User: What surface does this nanobody cover on its target, ribonuclease P protein component 1 from a Candidatus Diapherotrites archaeon?

Target: MLKTEHYCITPENILAHELIGLEARVSNSSDVSREGLKGKVIDETKNTLVIESKGIEKIVPKNEAEFEFKLGKENVKVDGKKILYKPEQRVKVLWRKKNE

Starting nanobody: QVQLQESGGGLVQAGGSLRLSCAASGSTSGILSIGWYRQAPGKQRELLASIINDIFERYADSVKDRFTISRDNAKNTVYLQINSLKPEDTAVYYCNSLTRLRSGGRENYWGQGTQVTVSS

Reply: It covers a strand edge around target Asn75 and Lys77, and neighbouring helices bearing Pro11, Glu12, Leu15, Leu94 and Trp95. Numbering is sequential along each chain, not by an antibody scheme. Nothing here is measured: all structures and binding effects are a model's predictions. Replacements are in the binder, and each design is built on and compared with the incumbent, the best so far.

User: The first design makes Ile52→Lys and Arg58→Lys in CDR2. Both original residues touch target Pro11, and Arg58 forms salt bridges with target Glu12 and Glu74. What happens?

Reply: Predicted binding is far weaker, with no reliable pose. Lysine may bring unwelcome charge to a packed site or fail to match arginine's reach.

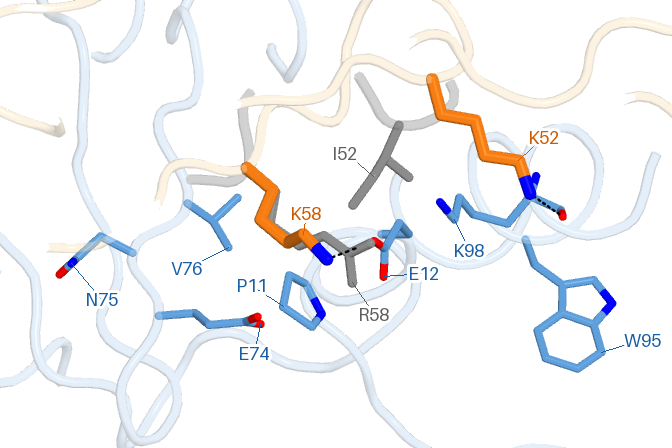
Ile52→Lys and Arg58→Lys near target Pro11, Glu12 and Glu74, with old side chains gray, new ones orange and target residues blue. Dashes in these pictures mark polar contacts in a single prediction; the text follows the consensus of the predictions, so the two can differ.

User: What about Asp54→Phe in CDR2, where the aspartate grazes target Lys82?

Reply: This is predicted to be very damaging, leaving the placement uncertain. So faint a contact hardly explains it; perhaps this lysine-rich neighbourhood prefers an acid.

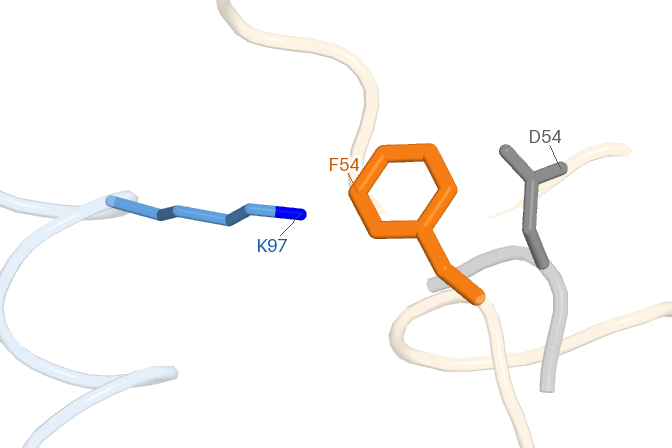
Asp54→Phe beside target Lys97.

User: Next come Ser33→Ile in CDR1, Ile52→Val, and Leu98→Glu in CDR3. All three original residues contact target Glu12, the serine through a hydrogen bond.

Reply: The design is far less likely to bind, by the model, and has no settled pose. Losing the hydroxyl and adding an acid near Glu12 are both plausible causes.

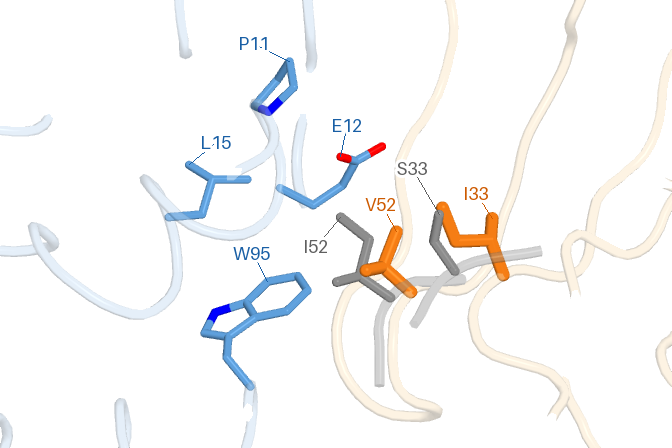
Ile52→Val and Ser33→Ile near target Pro11, Glu12 and Leu15.

User: And Gly30→Val, at a CDR1 position with no lasting target contact?

Reply: Predicted binding is weaker. Valine makes no lasting contact either, so the interface offers no explanation; the loop may need glycine's flexibility.

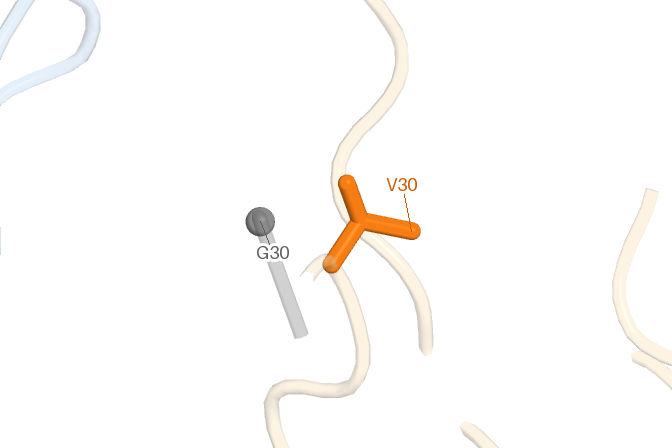
Gly30→Val, with no target residue close enough to draw.

User: Take Asn53→Phe with Arg58→Pro. Asn53 lies against target Leu15 and Leu94 and hydrogen-bonds to the Leu94 backbone, while Arg58 holds its salt bridges.

Reply: The pair is predicted to be severely damaging, and no dependable complex emerges. Proline cannot form salt bridges and may distort the strand, so phenylalanine cannot be judged separately.

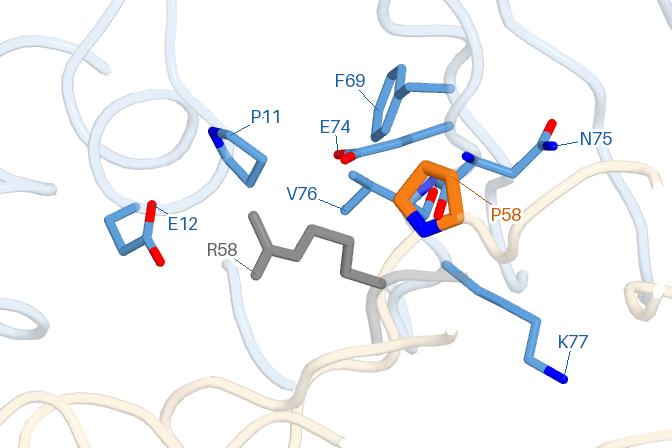
Arg58→Pro, overlaid on the earlier pose, near target Glu12, Glu74 and Val76.

User: How about Gly30→Asp, Asp54→Tyr and Arg106→Gln? Gly30 has no steady partner, Asp54 brushes target Lys82, and CDR3's Arg106 skims target Trp95.

Reply: Predicted binding is much weaker and the pose is unresolved. Losing Gly30 and putting a ring at 54 each hurt before, so either could be responsible.

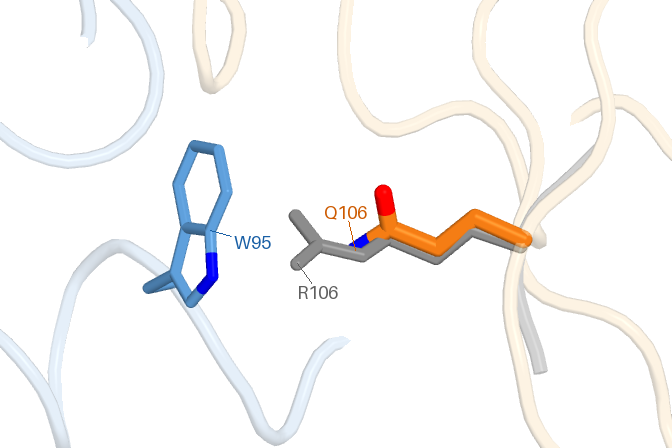
Arg106→Gln, overlaid on the earlier pose, beside target Trp95.

User: Suppose Asn53→Ser comes with Phe56→Trp. Asn53 meets target Leu15 and Leu94; Phe56 nestles among target Leu15, Val76, Val78 and Ile83.

Reply: By the model, this is much less likely to bind, with no clear docking position. Tryptophan may overfill that hydrophobic pocket, though serine's shorter reach could also matter.

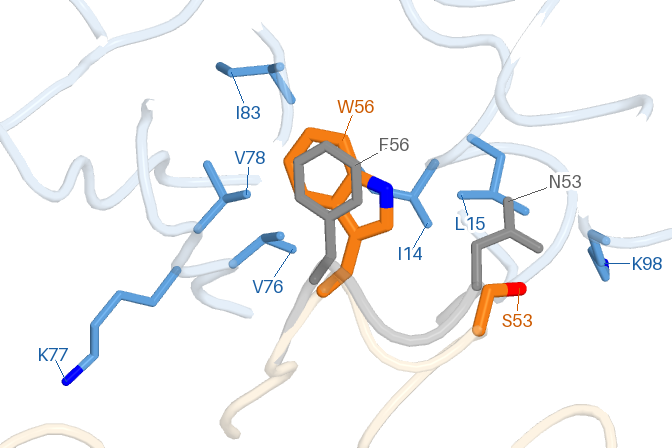
Phe56→Trp and Asn53→Ser near target Leu15, Val76, Val78 and Ile83.

User: What of Ile31→Gln and Asp54→Glu? Ile31 lacks a regular partner, and Asp54 just reaches target Lys82.

Reply: They are predicted to be tolerated, with binding about unchanged. Gln31 makes a backbone hydrogen bond to target Lys98, and Glu54 a salt bridge with target Lys97. Keeping the acid may suit this spot, but the starting design remains the incumbent.

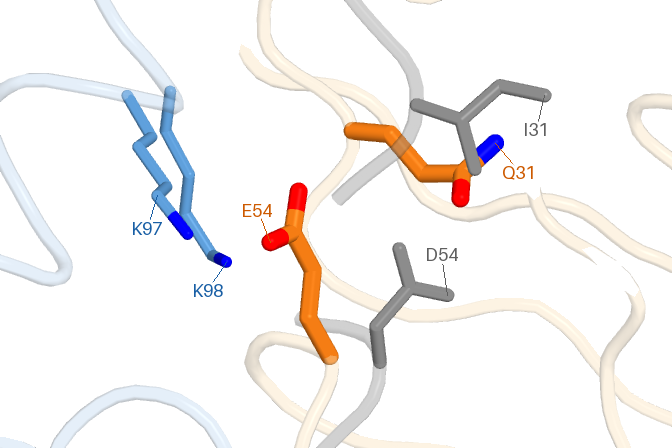
Asp54→Glu and Ile31→Gln near target Lys97 and Lys98.

User: Now Ser33→Glu, Glu57→Phe and Leu101→Gly. Ser33 hydrogen-bonds to target Glu12, Glu57 packs against target Lys77 and pairs with its backbone, and CDR3's Leu101 has no stable contact.

Reply: Predicted binding is stronger, and all three carry forward into a new incumbent. The pose shifts: Glu33 only grazes target Pro11, which binder Leu32 and Asn53 now touch. Phe57 keeps the backbone bond, and Gly101 stays clear. Phenylalanine may suit the strand, but no replacement can take sole credit here.

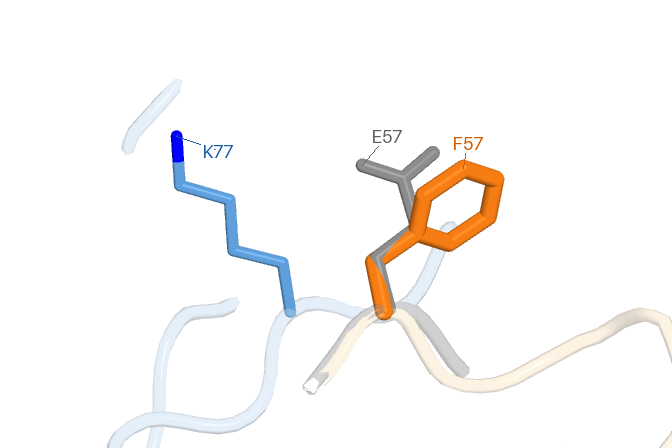
Glu57→Phe beside target Lys77.

User: Then come Glu33→Thr and Asn53→Tyr. Glu33 brushes target Pro11, while Asn53 rests on it and hydrogen-bonds to its backbone.

Reply: This design is more likely to bind, by the model, and becomes the incumbent. Thr33 restores a hydrogen bond to target Glu12. Tyr53 bonds to that residue's backbone and packs against target Glu12, Ala16 and Leu94. The hydroxyl probably suits Glu12 better than another acid, while the ring spans the helices.

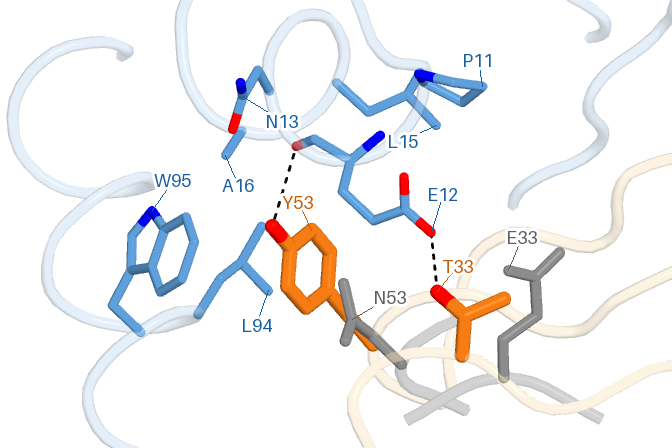
Asn53→Tyr and Glu33→Thr near target Glu12, Ala16 and Leu94.

User: What do Phe57→Leu and Arg106→Lys do? Phe57 pairs with the backbone of target Lys77; Arg106 now hydrogen-bonds to target Asn13 and lies on Trp95.

Reply: Predicted binding is essentially the same, so the incumbent stays. Leu57 keeps the backbone bond, and Lys106 keeps Trp95 but loses Asn13. Apparently neither the ring nor the Asn13 bond is essential.

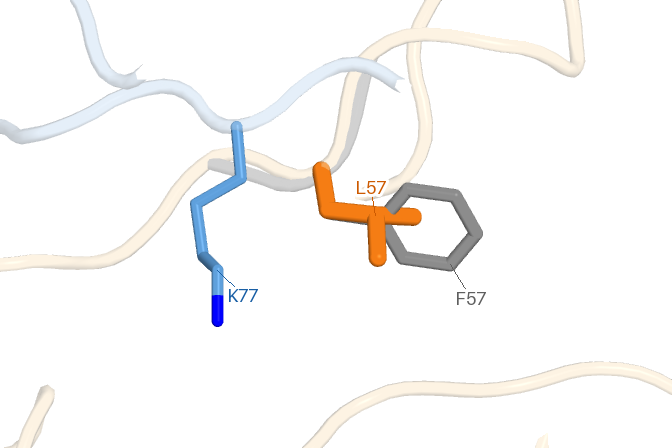
Phe57→Leu beside target Lys77.

User: Consider Asp54→Tyr, Ile55→Val and Phe56→Trp. Asp54 grazes target Lys97, Ile55 touches target Val78 and Lys82, and Phe56 occupies its pocket.

Reply: Together they are predicted to be highly damaging, with no trustworthy pose. A ring at 54 and crowding at 56 are again suspects, leaving valine's effect unknown.

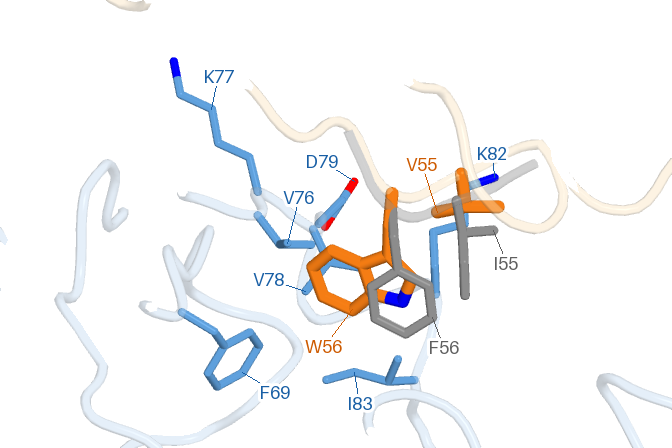
Phe56→Trp and Ile55→Val, overlaid on the earlier pose, near target Val78, Lys82 and Ile83.

User: And Tyr53→Ile, Tyr59→Leu and Arg100→Leu? Tyr53 spans the helices, Tyr59 pairs with the backbone of target Asn75, and CDR3's Arg100 hydrogen-bonds to target Asn99.

Reply: Predicted binding is far weaker, and the model cannot place the binder with confidence. Aliphatic side chains cannot supply the hydrogen bonds of Tyr53 and Arg100, which may contribute.

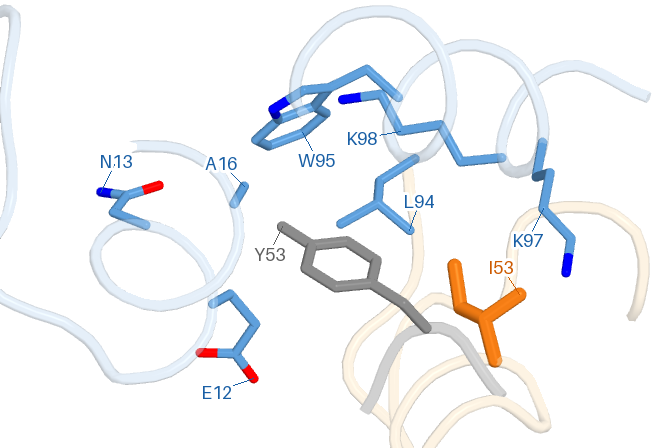
Tyr53→Ile, overlaid on the earlier pose, near target Glu12, Ala16 and Leu94.

User: What about Phe57→Glu alone, at the backbone pairing with target Lys77?

Reply: The reversal is predicted to be very damaging. The backbone bond survives, although binder Ile55 trades target Val78 for Leu94 and binder Asp61 stops packing on target Lys73. The contacts explain little; since leucine was tolerated, a hydrophobic side chain may steady this strand.

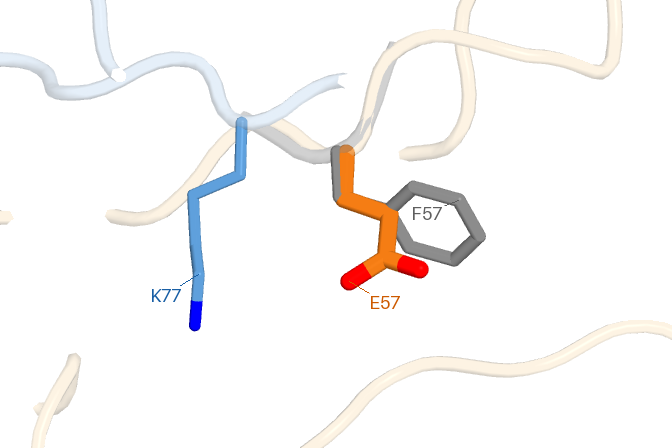
Phe57→Glu beside target Lys77.

User: And Tyr53→Asn alone, replacing the ring against target Glu12, Ala16 and Leu94?

Reply: The binder is far less likely to bind, by the model, and loses its defined pose. Asparagine served in earlier designs, but this one seems to depend on the ring's packing.

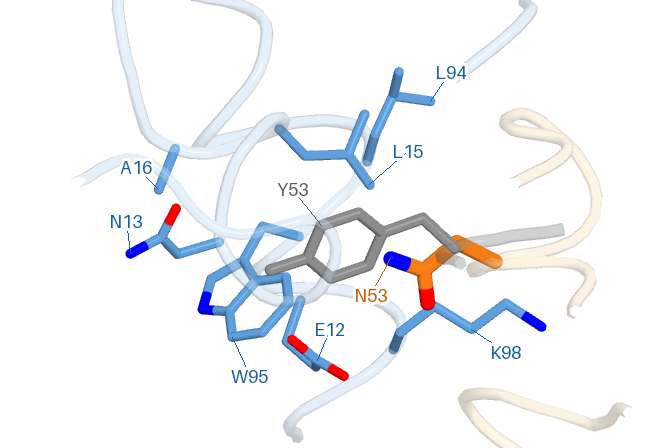
Tyr53→Asn near target Glu12, Ala16 and Leu94.

User: Another design has Tyr53→Gly, Arg58→Leu and Arg106→Ile. Tyr53 sits on the helices, Arg58 forms a salt bridge with target Glu74, and Arg106 contacts target Asn13 and Trp95.

Reply: Predicted binding is much weaker, with no convincing arrangement. Removing the ring could suffice, and losing the salt bridge may add to it.

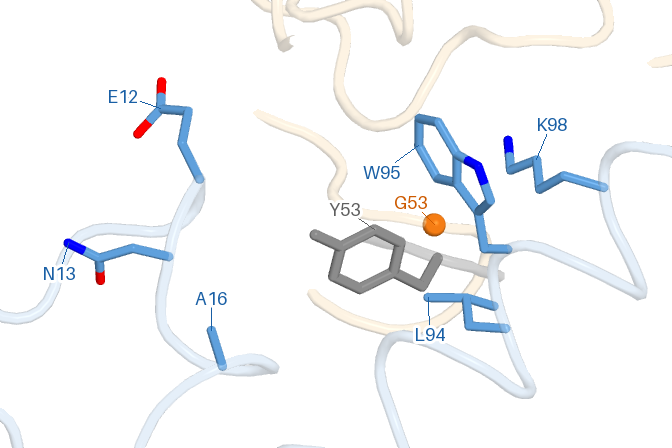
Tyr53→Gly near target Glu12, Leu94 and Trp95.

User: What does Tyr53→Trp do at that site on target Glu12, Ala16 and Leu94?

Reply: It is predicted to be advantageous and enters the incumbent. Trp53 keeps those contacts and the hydrogen bond to the Glu12 backbone, and also reaches target Trp95 and Lys98. The larger ring probably fills the space between the helices more fully.

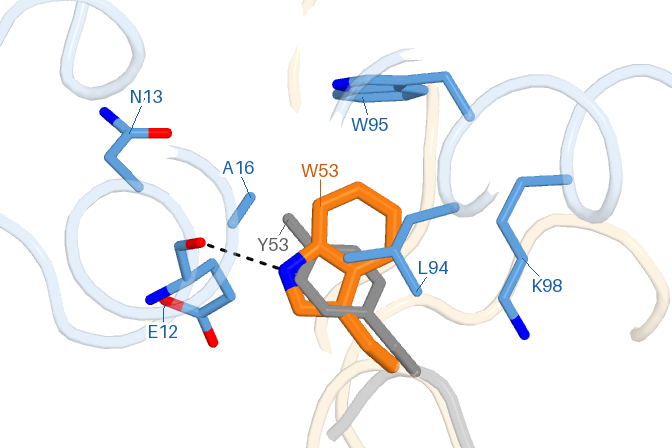
Tyr53→Trp near target Glu12, Leu94, Trp95 and Lys98.

User: What about Thr33→Arg with Phe57→Gly? Thr33 hydrogen-bonds to target Glu12, and Phe57 pairs with the backbone of target Lys77.

Reply: The design is much less likely to bind, by the model, and its pose is doubtful. Arginine may be too bulky despite its complementary charge, and glycine may loosen the strand.

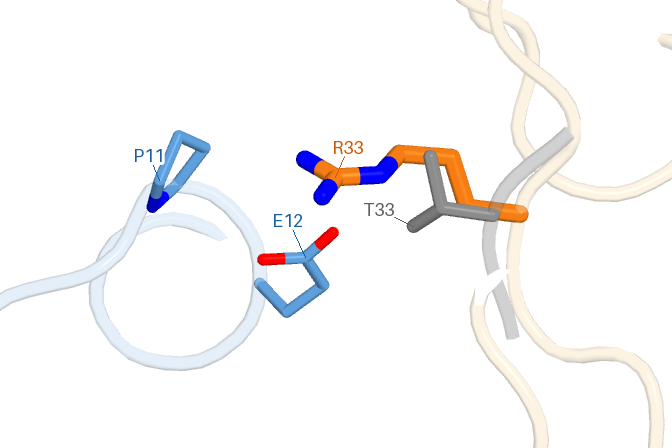
Thr33→Arg, overlaid on the earlier pose, near target Pro11 and Glu12.

User: Which design is best overall?

Reply: The one carrying Ser33→Thr, Asn53→Trp, Glu57→Phe and Leu101→Gly. Its predicted binding is far stronger than the starting design's, and its modelled interface is confident.

Final nanobody: QVQLQESGGGLVQAGGSLRLSCAASGSTSGILTIGWYRQAPGKQRELLASIIWDIFFRYADSVKDRFTISRDNAKNTVYLQINSLKPEDTAVYYCNSLTRGRSGGRENYWGQGTQVTVSS

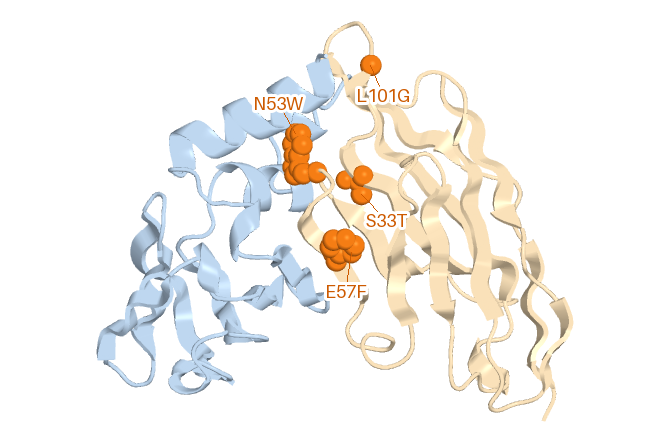
The final complex, with the target pale blue, the binder pale orange and side chains differing from the start as orange spheres.

User: So what does this target want from a binder?

Reply: The predictions favor an interface carried mainly by CDR2. Binder positions 57 and 59 pair backbone to backbone with target Lys77 and Asn75, and 57 does best with a hydrophobic side chain, phenylalanine or leucine. Position 53 favors a large aromatic between the helices, tryptophan above tyrosine.

The best design also keeps Phe56 in the hydrophobic pocket, a small hydroxyl at 33 for target Glu12, and complementary charges: binder Asp54, Arg58 and Asp61 face target Lys98, Glu74 and Lys70, respectively. Support for these particular choices comes mostly from contacts and combined replacements.

The predictions argue against a ring at 54, glutamate at 57, valine in place of Gly30, and shrinking 53 once the ring is established. Enlarging Phe56 or replacing Ile52 or Arg58 also looks risky, though none was tested alone.